Engineer: The target is a DUF3572 family protein from Martelella, possibly one domain of it: MQHFQKETEKTAPDEDLAIAILVWLSNEPDMLNRFCALSGVEAGQLRALTEDPGFERAMIGFIAGHEPTLMAFCNDNGIAPETISRAWQKLEYGEGSGR

The starting antibody Fv, numbered sequentially along each chain, is: VH: QVQLQESGPGLVAPSQSLSITCTVSGFSLSDYIMNWVRQPPGKGLEWLGMILIIDIPLYNSALKSRLSISKDNSKSQVFLKMNSLHTDDTARYYCARVDKTGALYWGQGTTVTVSS VL: DIVLTQSPASLSASVGETVTITCRASGNIDIQLAWYQQKQGKSPQLLVYYVDKLEDGVPSRFSGSGSGTQYSLKINSLQPDDFGSYYCQHTGYPLTFGGGTKLEIK

Modelled complex:
């Protein structure tokens, strides 16, 4: 059995995707407020979040965790939802691996 | 009606810093992400960075250590600073407004020559 | 970062001809592609966004197409005003540009 080999290494550099989500949130005040409320991050702390080791997980998890939000982001940015799903699965799959 | 006007130093010596101001009219900087792009003579376009509506700058990773982007919404101005100039930084520098489609609407640009 | 490879780098054509310029992306960019025209000494001007949507005021002889990693700009019935340089752009983060195509009169 040929293991599922990887178009995925080319499909989503997680940092670039996380930044694209931040860019989208900056244009979506309601979504930005929801992100801040759910994550506990204040709007004034968003710059510091971009340097935090959990940045990719915070951004991608927010989008992936709510299908209407996922679809809104993907439609606004012309990104296939599967790109987000793959990125989120990669973050979850790596969870607990002894980092 | 929408206008973007870049103003820069023209000629700068190597190792010094470049500062360019983009003055906008016909829209508010609190509503749009702004970008900087450059074009060396006879060459293509290179994205330098952007500043988000929420005042977070993002940079081309290859140039990040030398770039600073900021803005002043009340003055309708966006600022680009680039440190440690080389002759290869000779280019026409543009500011550009972007909308939600990702399309860029360009200023007229200002030429900067880096030479001794 | 997405690398965009335009071809050809330069092209000679006559008024009235139809030409096609291609832009190949190093990875799937979905609909995150725009095209610009730059006339000598001028700023780039938007022609097409979201792959195939014409900017207001752009003549219908311009058309964009493509998906995934392969994209094209077609110019039917070239006019004298169409000669100049053309650039494709990845509109997602980080923004990148193709190397350009110079369209010259034959």
């Amino acid at each position: 059995m040929q293991h599922f080999q990887k178009e995925t290494e080319k499909t989503a550099p997680d940092e670039d995707l996380a930044i694209a989500i931040l860019v989208w949130l900056s244009n979506e005040p309601d979504m930005l407020n929801r992100f801040c409320a759910l994550s506990g991050v204040e709007a004034g702390q968003l710059r510091a979040l971009t340097e935090d080791p959990g940045f990719e997980r915070a951004m991608i998890g927010f989008i992936a965790g709510h299908e209407p939000t996922l679809m809104a982001f993907c439609n606004d940015n012309g990104i296939a939802p599967e790109t987000i799903s793959r990125a989120w699965q990669k973050l979850e799959y790596g969870e607990g691996s002894g980092r | 009606q929408v206008q973007l006007q870049e103003s820069g130093p023209g000629l700068v010596a190597p190792s010094q810093s470049l500062s360019i101001t983009c003055t906008v009219s016909g829209f508010s900087l609190s509503d749009y992400i702004m970008n900087w792009v450059r074009q060396p003579p006879g060459k293509g376009l290179e994205w330098l960075g952007m500043i988000l509506i929420i005042d977070i700058p993002l940079y081309n990773s290859a140039l990040k250590s030398r770039l600073s982007i900021s803005k002043d919404n009340s003055k309708s101005q966006v600022f680009l600073k680039m440190n440690s100039l080389h002759t290869d930084d000779t280019a026409r520098y543009y500011c550009a407004r972007v909308d939600k489609t990702g399309a860029l609407y360009w200023g007229q640009g200002t030429t900067v020559t880096v030479s001794s | 970062d997405i690398v965009l490879t335009q071809s050809p780098a330069s092209l000679s054509a006559s008024v009235g001809e139809t030409v096609t310029i291609t832009c190949r992306a190093s990875g799937n960019i979905d609909i995150q592609l725009a095209w610009y025209q730059q006339k000598q000494g001028k700023s780039p001007q938007l022609l097409v966004y979201y792959v195939d949507k014409l900017e207001d005021g752009v003549p219908s002889r311009f058309s964009g197409s493509g998906s995934g990693t392969q994209y094209s700009l077609k110019i039917n019935s070239l006019q004298p005003d169409d000669f100049g340089s053309y650039y494709c752009q990845h509109t997602g983060y980080p923004l990148t540009f193709g190397g350009g195509t110079k369209l010259e009169i034959k």

Analyst: All structures and binding effects here are computed and would need experiments to confirm them.

Engineer: Heavy L52 rests on target L22, V23 and S26, and heavy I53 on N27. Does heavy L52->F/I53->S cost us binding?

Analyst: Yes, a great deal of predicted binding is lost. The mutant has no reliable pose to read contacts from. The ring may crowd the target helix, or serine may offer too little packing, but the two effects can't be separated.

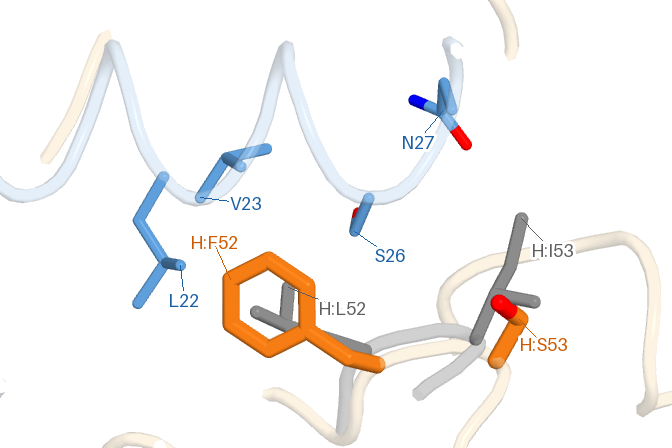
Heavy L52->F/I53->S laid onto the earlier pose by target L22, V23, S26 and N27, with old side chains gray, new ones orange and target residues blue. Each close-up shows one of several predicted models, with close polar atoms joined by dashes; the text goes by what most predictions agree on, which may be fewer bonds.

Engineer: Now take heavy I53->P alone, again changing the residue against target N27. Better, worse or a tie?

Analyst: Better, as predicted, and it becomes the best design so far. Proline only grazes target S26 and N27, so added contact doesn't explain it. A more compact residue may sit more easily in this CDR-H2 turn.

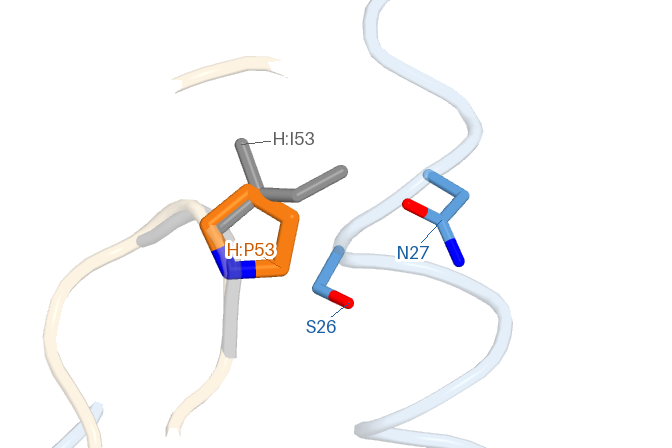
Heavy I53->P near target S26 and N27.

Engineer: Heavy I33, in CDR-H1, brushes target V23, S26 and N27. Is I33->T a downgrade from the best design so far?

Analyst: No, a predicted upgrade, and it stays. Threonine only skims S26 and N27, but heavy P53 now settles on S26 and light Y50 hydrogen-bonds to the target D76 backbone. A smaller, polar side chain probably suits these polar neighbours.

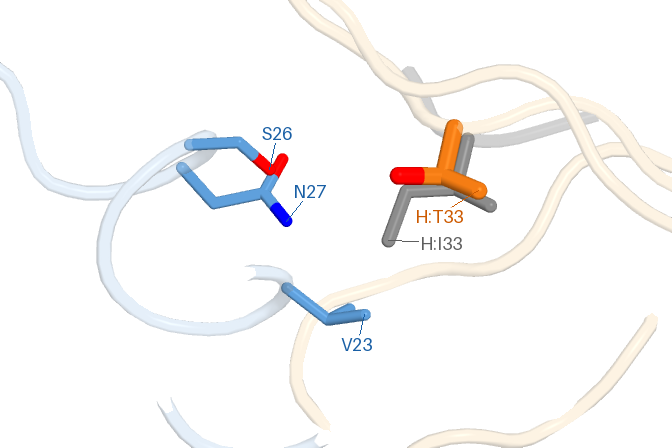
Heavy I33->T near target V23, S26 and N27.

Engineer: Light P94, in CDR-L3, lies against target D16. Does P94->N cost anything?

Analyst: Yes, modelled binding falls sharply. Asparagine hardly reaches D16 and the pose shifts, with heavy L58 leaving target I19 and heavy I54 picking up target L32. Proline restricts the backbone, so it may be holding this loop in shape.

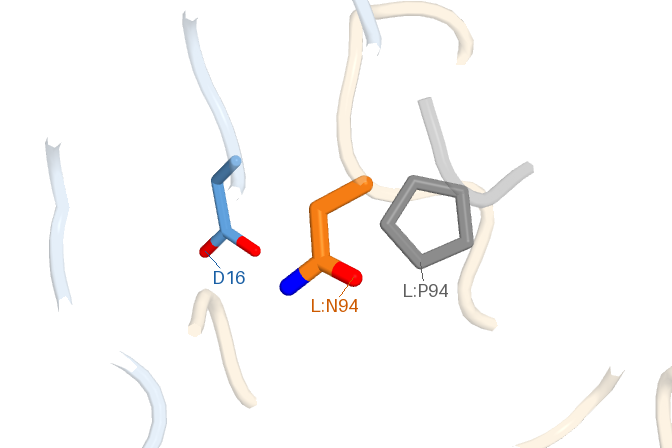
Light P94->N near target D16.

Engineer: Heavy P53 sits on target S26. How would you tag P53->V?

Analyst: A predicted tie, so proline remains. Valine lightly touches S26 and N27. Heavy I56 and K100 gain contact with target T50 and N27, respectively, while light Y50 and P94 lose theirs with D76 and D16. Compactness seems to matter more here than proline's ring.

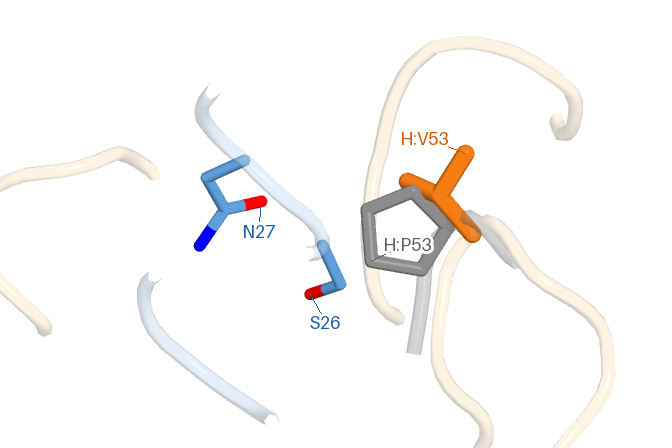
Heavy P53->V near target S26 and N27.

Engineer: Next door, heavy I54 also leans on target S26. Should I54->L count as a downgrade?

Analyst: Yes, a predicted downgrade. Leucine meets target L32 instead of S26. The two side chains are equally large and similarly greasy, so isoleucine's branching near the backbone probably gives the better fit.

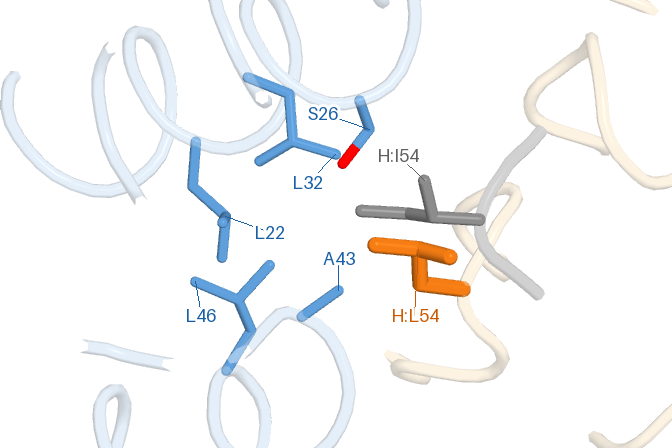
Heavy I54->L among target L22, S26, L32 and L46.

Engineer: Light I31, in CDR-L1, touches target G78. Do we give up binding with I31->K?

Analyst: No, it gains predicted binding and is carried forward. Lysine keeps that contact and adds a backbone-to-backbone hydrogen bond with G78. Light D30 now reaches target I79 and A80, and light Q32 reaches I79. No salt bridge appears for the lysine, so the benefit likely comes from the two loops lying closer together.

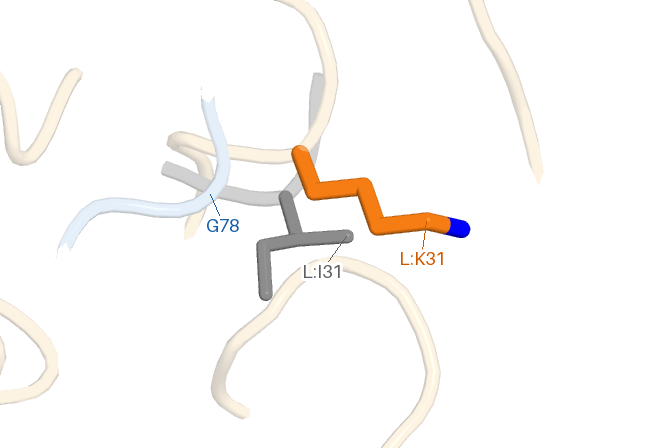
Light I31->K beside target G78.

Engineer: With light K31 touching and hydrogen-bonding to target G78, is K31->R better, worse or level?

Analyst: Level in the predictions, and we keep lysine. Arginine makes the same contacts. That fits a hydrogen bond made by the backbone, which either long, basic residue can supply.

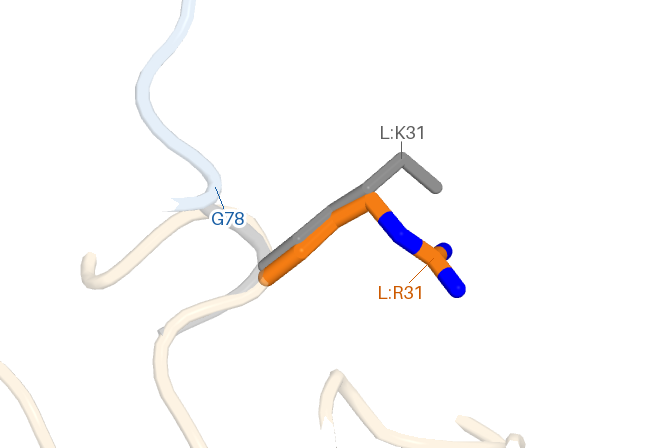
Light K31->R beside target G78.

Engineer: Heavy I56 lies on target L46 and R47, and light P94 on D16. Is heavy I56->V/light P94->R a step down?

Analyst: Yes, a large predicted step down, even though arginine forms a salt bridge with D16. Valine keeps R47 but loses L46, and heavy T33 loses a hydrogen bond to target N27. Either replacement could be responsible, and the new charge pair doesn't rescue the mutant.

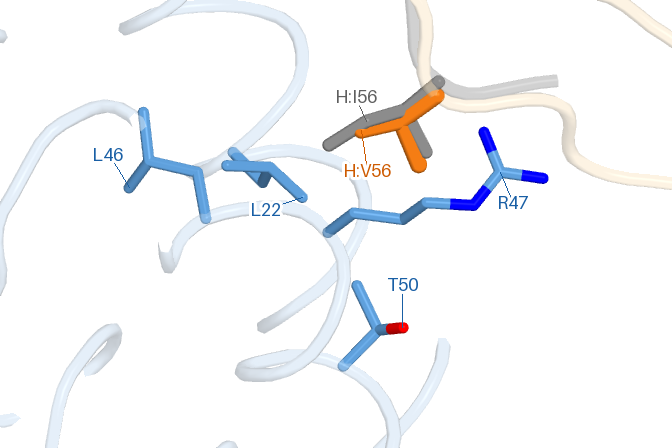
Heavy I56->V near target L22, L46, R47 and T50.

Engineer: Does heavy I56->R alone cost us, given isoleucine's contacts with target L46 and R47?

Analyst: Yes, predicted binding drops steeply. Arginine still touches R47 and hydrogen-bonds to target T50 and its backbone, but gives up L46. Heavy P53 and P57 lose contact with N27 and R47, and light Q32 loses its hydrogen bond to the target N77 backbone. Trading hydrophobic packing for a positive charge beside R47 is probably a poor bargain.

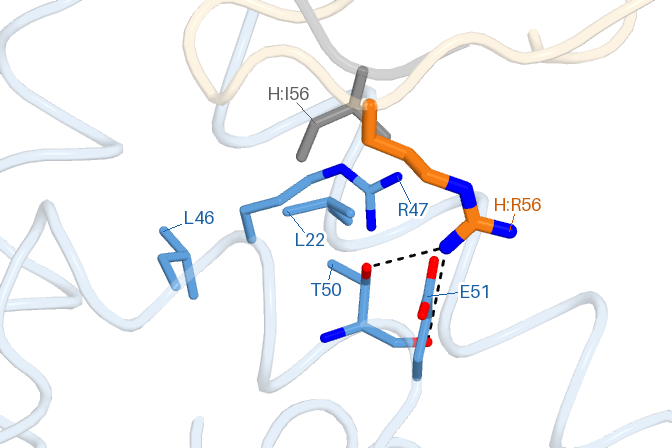
Heavy I56->R near target L46, R47, T50 and E51.

Engineer: Back to light P94, against target D16. What tag does P94->H get?

Analyst: Much worse, by prediction. Histidine holds no stable contact with the target, and light D30 slips off target A80. As with asparagine, losing proline may reshape the loop.

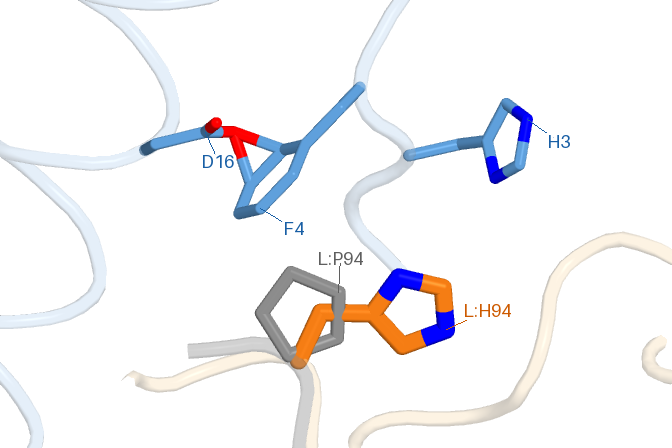
Light P94->H with target H3, F4 and D16.

Engineer: Heavy L58 touches target I19. Light D30 touches target I79 and A80 and hydrogen-bonds to the A80 backbone. Is heavy L58->F/light D30->E a downgrade?

Analyst: No, a computed upgrade, and both join the best design so far. Phenylalanine spans target I19, L22 and T50, while glutamate keeps aspartate's contacts and adds a hydrogen bond to target T83. Heavy T33 and P53 let go of N27, and heavy P57 of R47. Broader hydrophobic cover and longer polar reach could each help, but neither is tested alone.

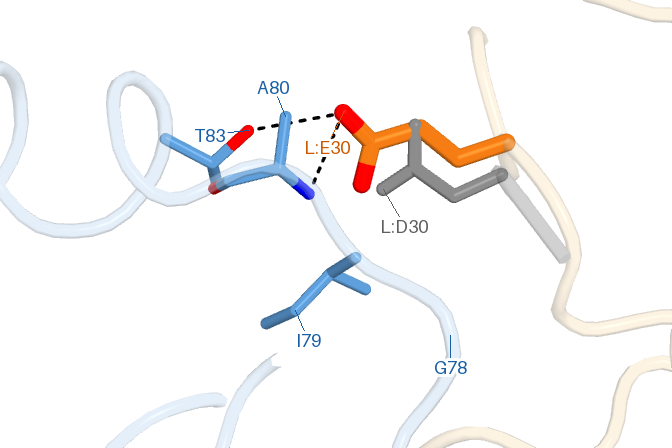
Light D30->E beside target G78, I79, A80 and T83.

Engineer: In this design, light P94 only grazes target D16. Does P94->H cost binding here?

Analyst: Yes, the predicted loss is again large. Histidine grazes D16 too, so the contacts don't explain it. That supports a role for proline in shaping CDR-L3.

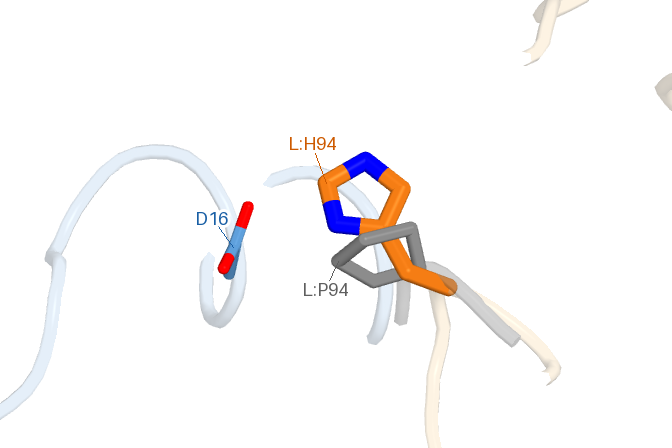
Light P94->H near target D16.

Engineer: Heavy L52 covers target L22, V23 and S26. Is L52->M better, worse or a tie?

Analyst: Worse, in the model. Methionine covers the same residues, but heavy F58 loses target L22. The flexible, unbranched chain may support that hydrophobic cluster less well than leucine does.

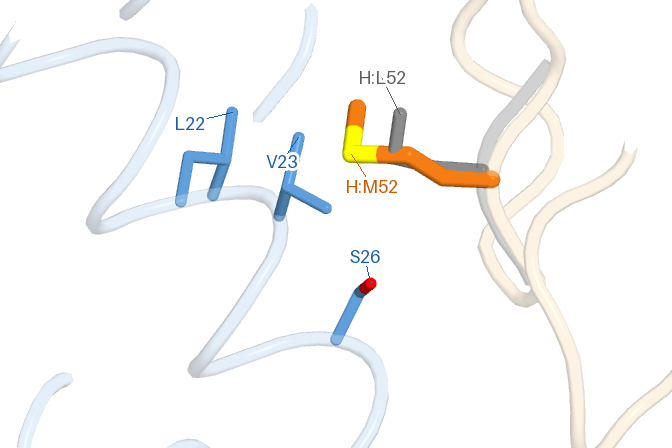
Heavy L52->M against target L22, V23 and S26.

Engineer: Heavy Y32 brushes target N27, while light Y50 lies against target D76 and hydrogen-bonds to its backbone. Would heavy Y32->R/light Y50->L be a downgrade?

Analyst: No, essentially a lateral move in predicted binding, and it isn't kept. Arginine still just brushes N27, and leucine skims target N75 through G78 without the hydrogen bond. Heavy K100 loses its salt bridge to target E28, but heavy T33 gains hydrogen bonds to N27 and heavy M50 meets target V23. Gains and losses may cancel.

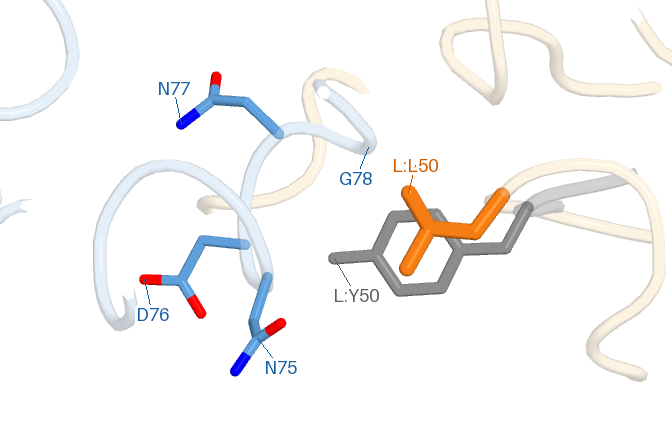
Light Y50->L near target N75, D76, N77 and G78.

Engineer: Light Y93 rests on target D16 and I19. Is there a price for Y93->W?

Analyst: Yes, a steep one in predicted binding. Tryptophan keeps both contacts and adds target A20, and heavy M50 reaches V23, so lost contacts aren't the explanation. The larger ring may fit awkwardly against the helix.

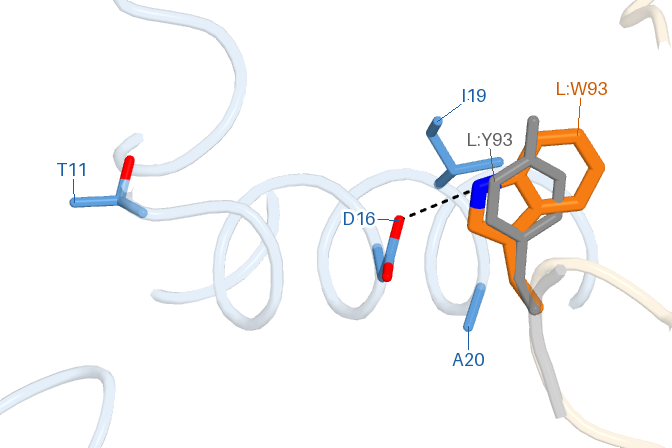
Light Y93->W near target T11, D16, I19 and A20.

Engineer: Returning to heavy I54, on target S26, how do you tag I54->P?

Analyst: Worse, as modelled. Proline keeps S26 and adds target L46, and heavy M50 gains V23, so the contacts don't account for the drop. Together with the leucine mutant, it suggests a preference for isoleucine's particular shape.

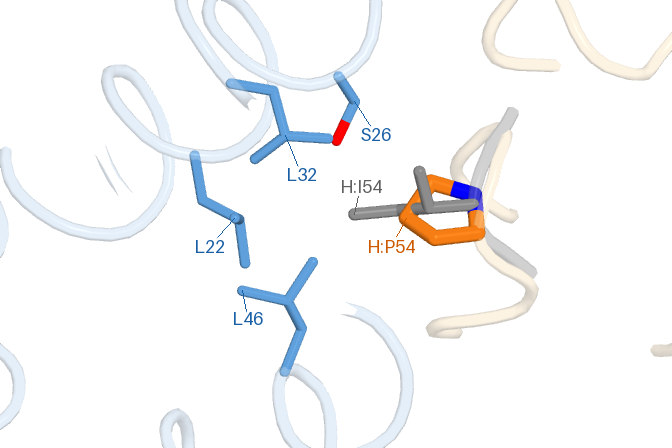
Heavy I54->P among target L22, S26, L32 and L46.

Engineer: Heavy D99, in CDR-H3, has no lasting contact with the target. Is D99->L a downgrade?

Analyst: No, predicted binding is about the same, and aspartate stays. Leucine doesn't engage the target either, which is probably why removing the charge matters little.

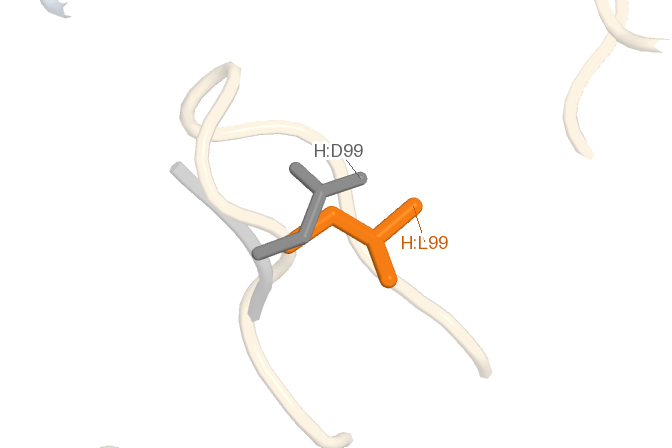
Heavy D99->L, with no target residue close enough to be drawn.

Engineer: Which design comes out best overall?

Analyst: The one carrying heavy I33->T/I53->P/L58->F and light D30->E/I31->K. It is predicted to bind far better than the start, with a confidently modelled interface. Its sequence is: VH: QVQLQESGPGLVAPSQSLSITCTVSGFSLSDYTMNWVRQPPGKGLEWLGMILPIDIPFYNSALKSRLSISKDNSKSQVFLKMNSLHTDDTARYYCARVDKTGALYWGQGTTVTVSS VL: DIVLTQSPASLSASVGETVTITCRASGNIEKQLAWYQQKQGKSPQLLVYYVDKLEDGVPSRFSGSGSGTQYSLKINSLQPDDFGSYYCQHTGYPLTFGGGTKLEIK

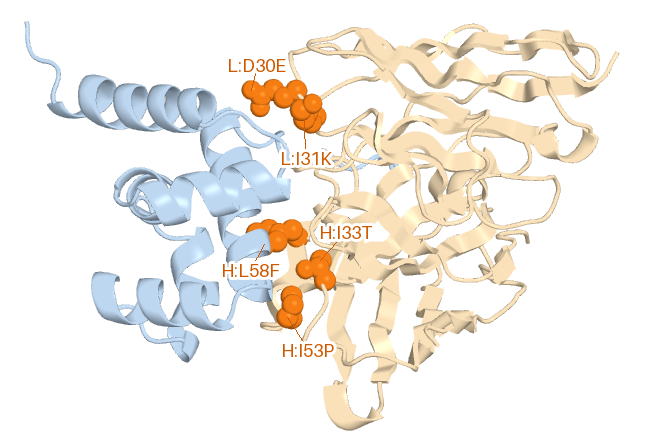
The final complex, with the target pale blue, the binder pale orange and side chains that differ from the start as orange spheres.

Engineer: So what does this target want from a binder?

Analyst: The predictions favor closely fitted hydrophobic side chains in heavy CDR-H2: L52 on target L22, V23 and S26, I54 on S26, and I56 on L46 and R47. Near target S26 and N27, they prefer compact residues, namely proline or valine at heavy 53 and threonine at heavy 33.

On the light chain, they favor lysine or arginine at 31, with its backbone bonded to target G78, plus Y93 against D16 and I19 and proline at 94. Heavy F58 over target I19, L22 and T50 and light E30 reaching T83 are favored as a pair. Heavy K100 with target E28 and light Y50 with D76 add polar contacts, though a mutant lacking the salt bridge and the tyrosine ties.

They argue against replacing light P94, enlarging light Y93 to tryptophan, or putting arginine at heavy 56. Even methionine at heavy 52 and leucine at heavy 54 lower predicted binding, so preserve the shape of these hydrophobic contacts before adding new ones.